# Side-chain replacements in a minibinder against a DUF4760 domain-containing protein

The binder covered a long helical surface of its target, a DUF4760 domain-containing protein. Hydrophobic and small side chains ran along this surface, flanked by polar groups and adjoining a patch of arginine, isoleucine and tyrosine. All structures and binding changes described here were computed, not observed in an experiment.

Target sequence: MDICTTLTTVLASEAFRNLLLMSGVLTAIVSVVKVQSIAKKKQTADLLFGCRMDDQLRLGTQHVVAMHDPNGSIKDLLQAEKENSEAAVAVKYVLNHWERVCVGINEGIYHEEMLRQANRTNVVDLYQKSKPFIDAVRHKTGKNTFYKDFEKLALKWKDKPLKG

Starting binder, 85 residues: SELEKMARKLRKALKVQKKLGKELEKELMQAPEKLEAERLASGSDLDPEEQAKKKNKAFMKVAMPKAGKYQAKYAKAVDKIMAEN

Predicted complex (target, then binder):
């Protein structure tokens, strides 16, 4: 076997070995990502179960639906005589809940697609009906950041219908 | 032929990779369960999102050494396979 054939065989063998090792690294990365995805799904399932058992979320949603009208009457919950009412507390609770869930999505804690499958219609509807309240909060405080992540999620999901 | 030798070594390496990959996944799956048990035992009242954030951070601290051990075992197996006639 000549020197050129020997060098070619050694180089090909080392290249083949390195490709096998790179595939091992990729497999390890995929395994870590896969387990993280499963952990996200577990955390999301726990959230969904907790939401079903949370009567204050249900109450807040009921008030948003009941107060929906063309005049945006839900914004009246910011009036001094109403701001500590059962309705005002429940509406803030459900909006604050969804704002925290959105932070969890952005931080990679919750599995967004799993949440969308379970909640798309409810989230889009909740945002649309609570928008006059959200706008009034932003006007009163002078801050346009209140419920911004919830708004962003609802608008994103509005444009992404469930598969039929 | 040389192609038949490489194909045989590839099949052996992939078989080892699949076996060790399943072992890695099993070890990685145990970490979330242990971290949740530790959270419950601690009695912490952190909100759910903050607790989940801490668990994800702790998972990566555990996951990286386990991935390294997997790669070290795989590299040794590849070297043995490459040394075969």
């Amino acid at each position: 076997m000549d020197i050129c054939t020997t060098l070619t065989t050694v180089l090909a063998s080392e290249a083949f070995r390195n490709l096998l090792l790179m595939s091992g690294v990729l497999t390890a990365i995929v395994s870590v990502v896969k387990v993280q995805s499963i952990a996200k799904k577990k955390q999301t399932a726990d959230l969904l179960f907790g939401c079903r058992m949370d009567d204050q979320l249900r109450l807040g949603t009921q008030h948003v639906v009941a107060m929906h009208d063309p005049n945006g009457s839900i914004k009246d919950l910011l009036q001094a005589e109403k701001e500590n009412s059962e309705a005002a507390v429940a509406v803030k609770y459900v909006l604050n809940h969804w704002e925290r869930v959105c932070v969890g999505i952005n931080e990679g804690i919750y599995h967004e697609e799993m949440l969308r499958q379970a909640n798309r219609t409810n989230v889009v509807d909740l945002y649309q009906k609570s928008k006059p309240f959200i706008d009034a909060v932003r006007h009163k405080t002078g801050k346009n950041t209140f419920y911004k992540d919830f708004e962003k999620l609802a608008l994103k999901w509005k444009d992404k219908p469930l598969k039929g | 032929s040389e192609l038949e030798k490489m194909a045989r070594k590839l099949r052996k390496a992939l078989k080892v990779q699949k076996k060790l990959g399943k072992e890695l996944e099993k070890e990685l799956m145990q970490a979330p369960e242990k971290l949740e048990a530790e959270r419950l035992a601690s009695g912490s009242d952190l909100d759910p999102e903050e607790q989940a954030k801490k668990k994800n951070k702790a998972f990566m601290k555990v996951a990286m050494p386990k991935a390294g051990k997997y790669q070290a075992k795989y590299a040794k197996a590849v070297d043995k396979i490459m040394a075969e006639n």

Every replacement was made in the binder, which met the target with two helices. Each variant was built on and compared with the reference, meaning the best design up to that point.

## Glu33Lys

Glu33Lys was evaluated for its effect on binding, and the prediction was neutral. Neither side chain at this helix 1 position kept a lasting contact with the target, which may explain why reversing the charge mattered little. The starting design remained the reference.

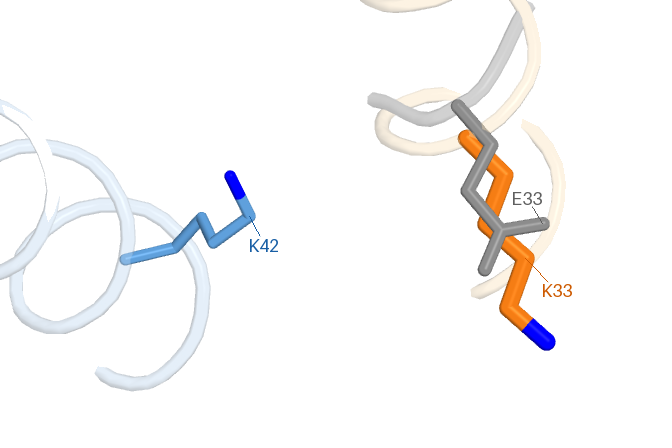
Glu33Lys near target Lys42, with the old side chain in gray, the new one in orange and the target residue in blue. These views use one predicted model apiece and draw its polar contacts as dashes; the text follows the consensus of the predictions, so the two can differ.

## Glu33Asp

Engineered into the reference, Glu33Asp was predicted to preserve binding. The shorter acid only grazed target Lys42, forming no salt bridge, and was not kept.

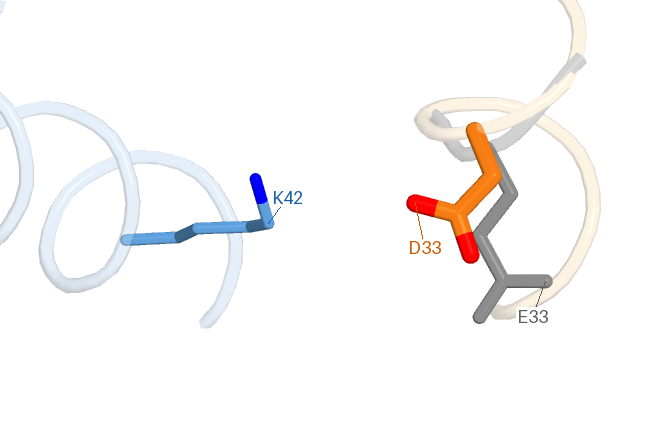
Glu33Asp with target Lys42.

## Pro32Asn

Pro32Asn was annotated as enhancing predicted affinity. The proline had made no stable target contact, whereas asparagine rested against target Val35, although binder Ala63 lost contact with target Val32. Proline cannot donate a backbone hydrogen bond, so its removal may also have relieved strain in helix 1. This variant became the reference.

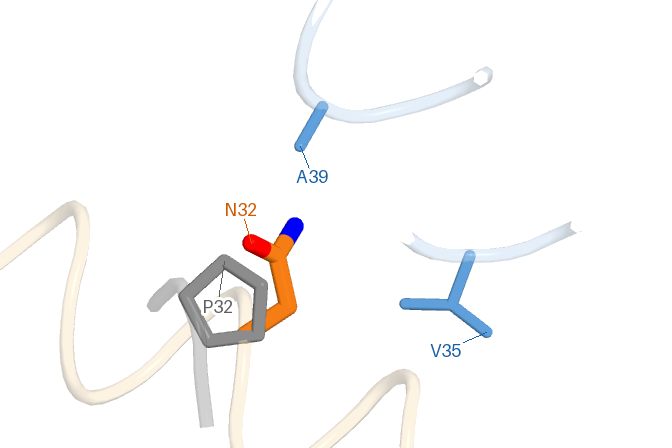
Pro32Asn with target Val35 and Ala39.

## Glu49Gln and Ala52Leu

With Glu49Gln and Ala52Leu in place, predicted binding rose. In helix 2, Gln49 traded a salt bridge with target Arg100 for a hydrogen bond to its backbone, while still bonding to target Tyr110. Leu52 reached target Gln43 as well as Ile109, which alanine had already touched, plausibly filling the space better.

Elsewhere, binder Lys55 gained a hydrogen bond to target Gln43, and binder Asn32 lost its packing against target Val35. This variant alone could not apportion the credit, and both replacements were carried forward.

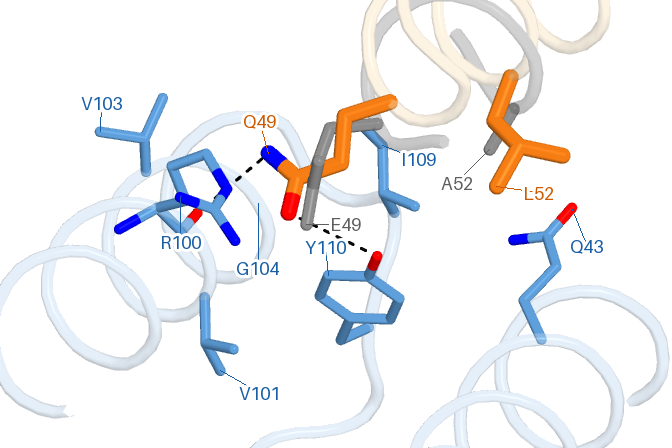
Glu49Gln and Ala52Leu with target Gln43, Arg100, Ile109 and Tyr110.

## Tyr70Gln and Gln71Arg

Tyr70Gln and Gln71Arg were evaluated together, and the computed verdict was strongly unfavorable. In helix 2, Tyr70 had covered target Gly24, Thr27 and Ala28, while Gln71 had hydrogen-bonded to the backbone of target Leu21 and Val25. The variant could not be placed reliably on the target, so its contacts were unknown. Losing the ring or adding a long, charged side chain could each have contributed, and the pair was dropped.

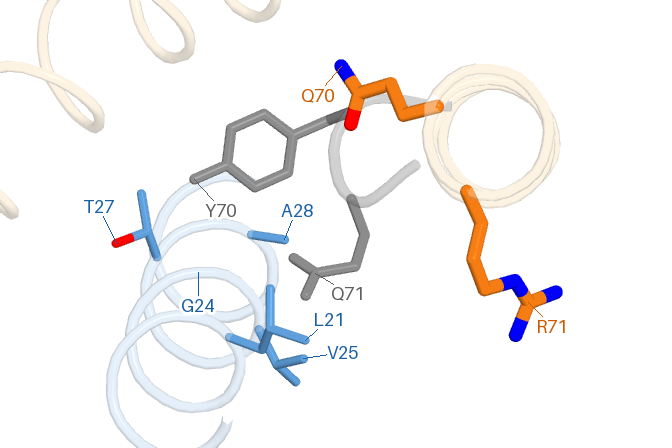
Tyr70Gln and Gln71Arg laid onto the earlier design's pose, with target Leu21, Gly24, Val25, Thr27 and Ala28.

## Glu25Trp and Asp79Ser

Introduced together, Glu25Trp and Asp79Ser preserved modelled binding. Trp25 in helix 1 gave up a salt bridge with target Lys34 and lay across target Lys34, Val35 and Ile38. Ser79 in helix 2 merely brushed target Arg17, the aspartate's salt-bridge partner. Binder Asn32 regained target Val35, while binder Lys55 lost its bond to target Gln43. Added packing may have offset the polar losses, but neither replacement was kept.

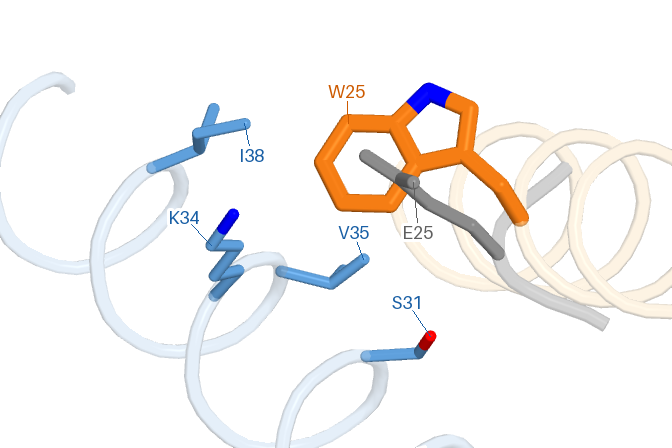
Glu25Trp with target Ser31, Lys34, Val35 and Ile38.

## Gln71Val and Tyr74Phe

The computed annotation for Gln71Val with Tyr74Phe was affinity-neutral. Both helix 2 positions lost their hydrogen bonds to the target backbone, yet Val71 still met target Val25, and Phe74 still covered target Leu20, Leu21 and Gly24. Packing therefore seemed to matter more here than hydrogen bonding. The reference was unchanged.

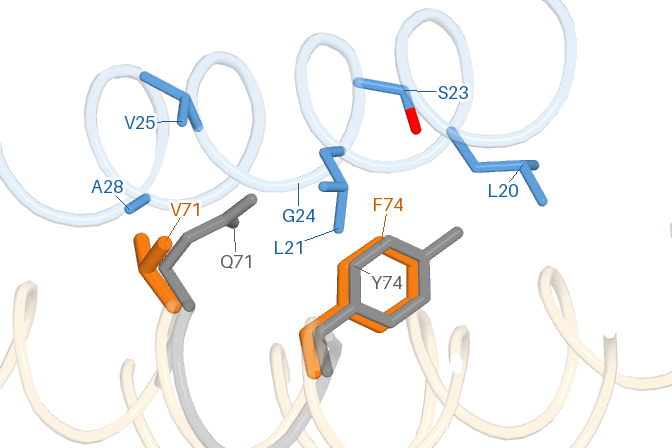
Gln71Val and Tyr74Phe with target Leu20, Leu21, Gly24 and Val25.

## Leu24Tyr

With Leu24Tyr in helix 1, predicted binding stayed level. Tyrosine retained leucine's contacts with target Ala28 and Ser31 and added a hydrogen bond to the Ala28 backbone. A new bond can bring little when its partners must first give up bonds to water. Leucine was retained.

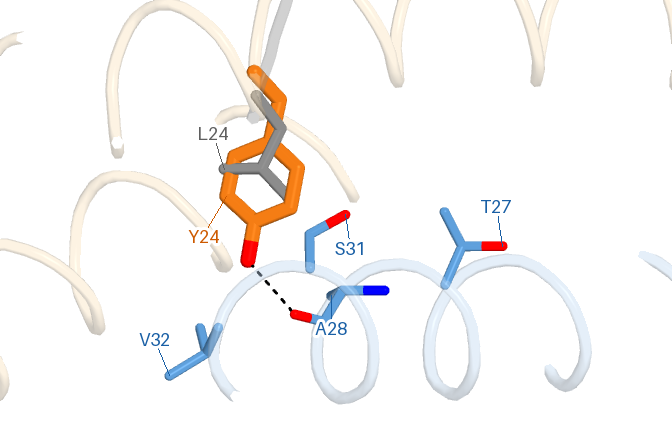
Leu24Tyr with target Thr27, Ala28, Ser31 and Val32.

## Gln49Glu and Tyr70Phe

Gln49Glu and Tyr70Phe were assessed as a pair, and the prediction was favorable. Restoring Glu49 recovered the salt bridge with target Arg100 and kept the hydrogen bond to target Tyr110. Binder Asp47, in the loop, also came against that arginine. Phe70 covered target Gly24, Thr27 and Ala28 as tyrosine had, suggesting that the hydroxyl was dispensable. The charge pair was a plausible source of the gain, though neither replacement was tested alone. Both entered the reference.

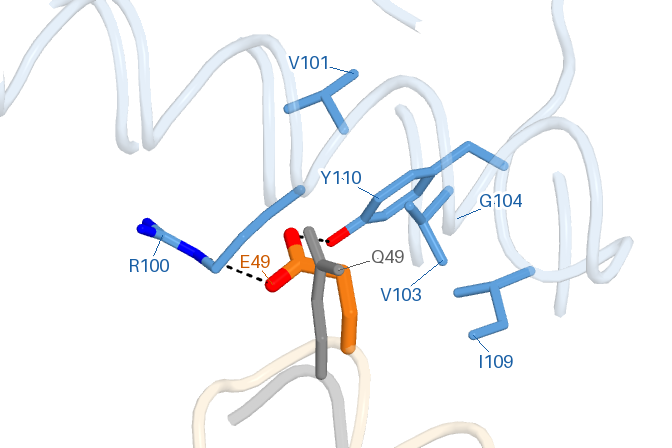
Gln49Glu with target Arg100, Ile109 and Tyr110.

## Ala31Val and Glu49Asp

Built into the reference, Ala31Val and Glu49Asp were predicted to loosen binding. Position 31 in helix 1 had no persistent target contact before or after. Asp49 kept the salt bridge with target Arg100 and the bond to target Tyr110, but binder Asp47 no longer packed against the arginine. The shorter acid may have fitted less comfortably, although the contacts did not clearly explain the loss. The pair was set aside.

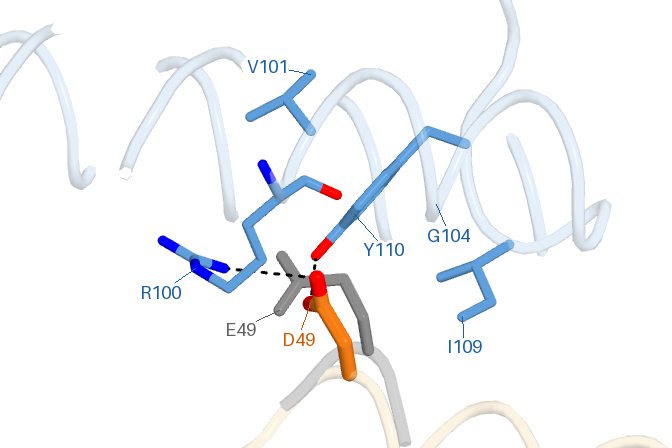
Glu49Asp with target Arg100, Ile109 and Tyr110.

## Gln71Val

On its own, Gln71Val was annotated as neutral for predicted affinity. Valine stayed against target Val25 but gave up glutamine's backbone hydrogen bonds and its contact with target Gly24. This again suggested that those bonds added little net benefit. The reference kept Gln71.

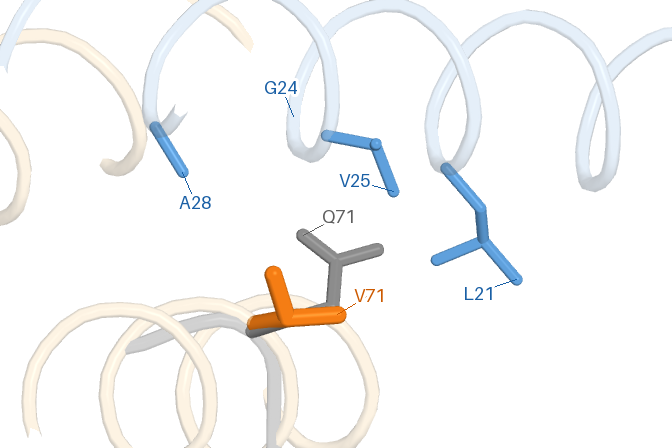
Gln71Val with target Leu21, Gly24, Val25 and Ala28.

## Phe70Leu

With Phe70Leu in place, computed binding held steady. The ring had lain over target Gly24, Thr27 and Ala28, whereas leucine only skimmed Gly24 and Ala28. Binder Gln17 gained contacts with target Ser23, perhaps compensating. An aromatic ring thus appeared optional in this setting, though Phe70 stayed in the reference.

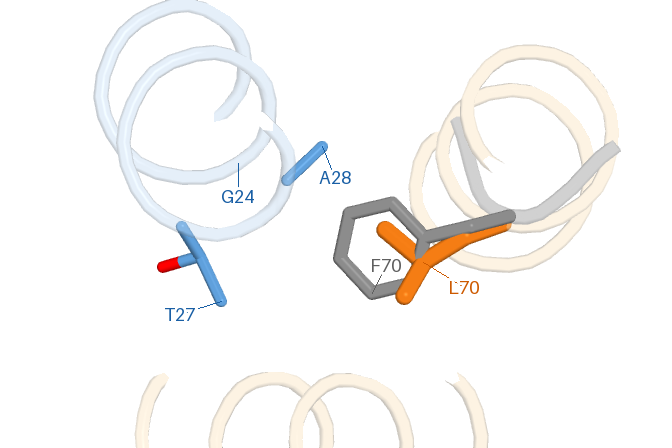
Phe70Leu with target Gly24, Thr27 and Ala28.

## Asn32Leu and Met60Gln

Asn32Leu and Met60Gln were evaluated jointly, and the predicted effect was neutral. Asn32 had only lightly touched target Val35 and Ala39, while leucine settled against Ala39. In helix 2, Gln60 lost methionine's packing against target Val32 and just reached target Gln36, but binder Ala63 picked up the contact with that valine. These shifts may have balanced out, and neither replacement was adopted.

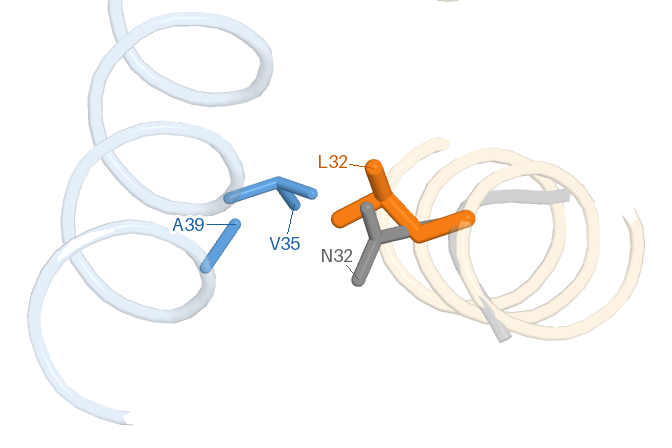
Asn32Leu with target Val35 and Ala39.

## Met29Leu and Glu49Asp

Added to the reference, Met29Leu and Glu49Asp weakened predicted binding. Leu29 in helix 1 matched methionine's contacts with target Val35 and Ile38. Asp49 held on to target Tyr110 but lost target Arg100, and binder Asp47 also lost its packing there. Both variants carrying Asp49 had now fared worse, suggesting that glutamate's extra reach mattered, though aspartate was never tested alone. The reference stood.

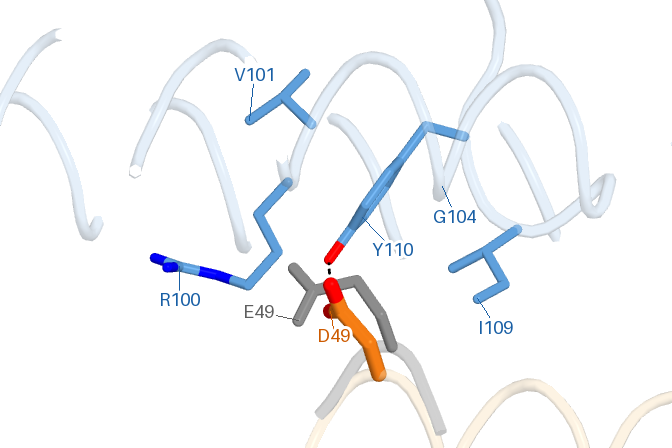
Glu49Asp with target Arg100, Gly104, Ile109 and Tyr110.

## Lys55Tyr

The computed annotation for Lys55Tyr was sharply affinity-reducing. Lys55 in helix 2 had hydrogen-bonded to target Gln43, whereas tyrosine made only glancing contact with target Ala39 and Gln43. A new salt bridge between binder Glu36 and target Lys42 did not rescue the variant.

The same hydrogen bond had vanished without penalty in the Glu25Trp and Asp79Ser variant, so its loss was an incomplete explanation. The missing charge or a poorly fitting ring may also have counted. Lysine was retained.

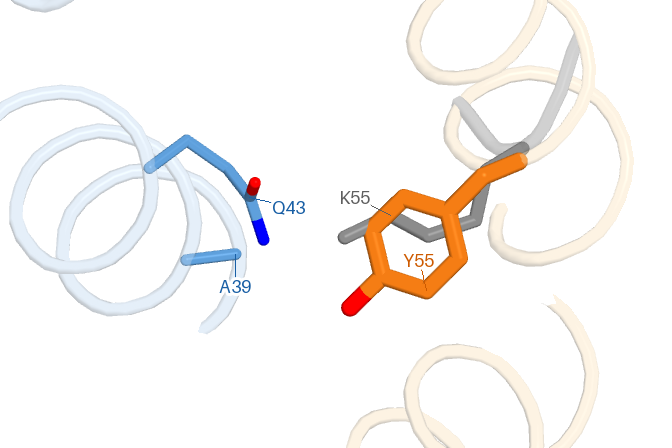
Lys55Tyr with target Ala39 and Gln43.

## Leu28Val

With Leu28Val in helix 1, modelled binding stayed about the same. The smaller side chain lost target Ser31 but kept target Val32 and Val35. Binder Phe59 and Ala63 gained contact with target Val32, possibly making up for the lost bulk. The replacement was not carried forward.

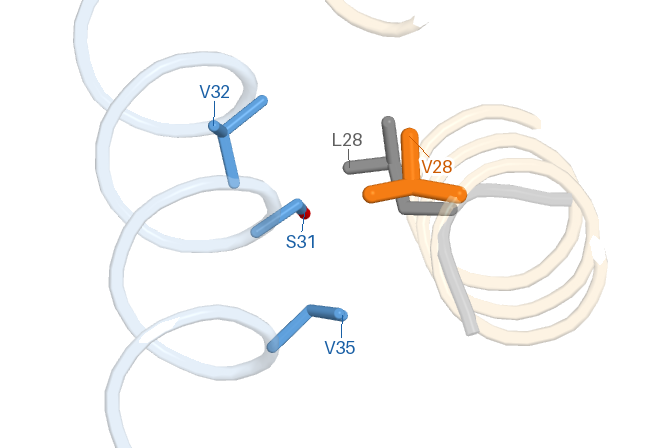
Leu28Val with target Ser31, Val32 and Val35.

## Leu52Ala and Phe70Leu

Leu52Ala and Phe70Leu were assessed together, and the prediction was strongly unfavorable. Ala52 scarcely reached target Gln43 and Ile109, where leucine had packed, and Leu70 only grazed target Ala28. Binder Asn56 took over from Lys55 in bonding to target Gln43. Because Phe70Leu alone had been neutral, the lost bulk at position 52 was the likely cause, although the two changes could have compounded each other. Neither was kept.

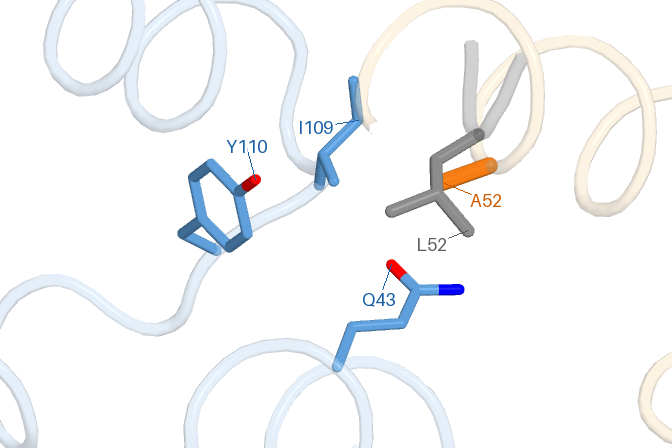
Leu52Ala with target Gln43, Ile109 and Tyr110.

## Leu10Ala and Val62Asp

Engineered into the reference, Leu10Ala and Val62Asp left predicted binding intact. Ala10 in helix 1 still touched target Phe16, and position 62 in helix 2 had no sustained target contact with either side chain. Little appeared to change at the interface, and the reference was retained.

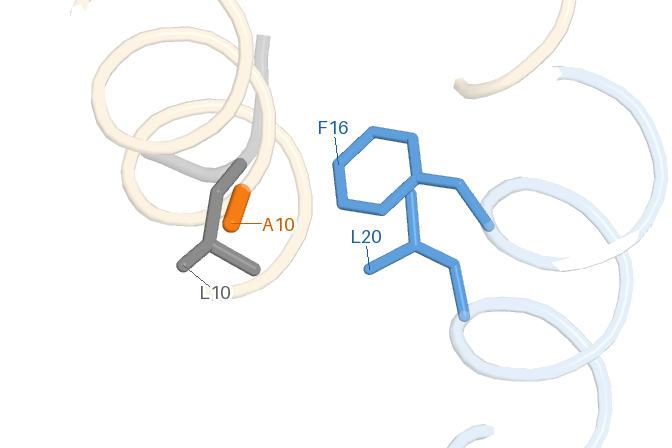
Leu10Ala with target Phe16 and Leu20.

## The best design

The best design was the reference established by Gln49Glu and Tyr70Phe. It differed from the start by Pro32Asn, Ala52Leu and Tyr70Phe, with position 49 back at its original glutamate. Its predicted binding was far better than the starting design's, and its interface was modelled with confidence.

Final sequence: SELEKMARKLRKALKVQKKLGKELEKELMQANEKLEAERLASGSDLDPEEQLKKKNKAFMKVAMPKAGKFQAKYAKAVDKIMAEN

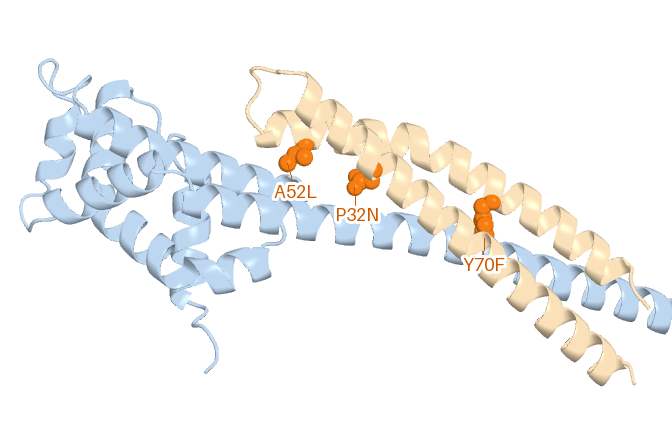
The final complex, with the target in pale blue, the binder in pale orange and side chains that differ from the start as orange spheres.

## What this target wants from a binder

The predictions favored a close fit between the start of binder helix 2 and the target patch of Gln43, Arg100, Ile109 and Tyr110. That meant an acid with glutamate's reach at binder position 49, a hydrophobic side chain as large as leucine at 52, and lysine rather than tyrosine at 55.

Along the target helix from Leu20 to Ile38, the modelled interface rested largely on packing by binder positions 24, 28, 29, 59, 70 and 74. Several swaps among hydrophobic and aromatic side chains were tolerated there, and hydrogen bonds to the target backbone seemed optional. Binder positions 33 and 62 accepted changes of charge.

The predictions argued against proline at binder position 32 and tyrosine at 55 and, on the evidence of paired replacements, against alanine at 52, aspartate at 49, and glutamine at 70 combined with arginine at 71.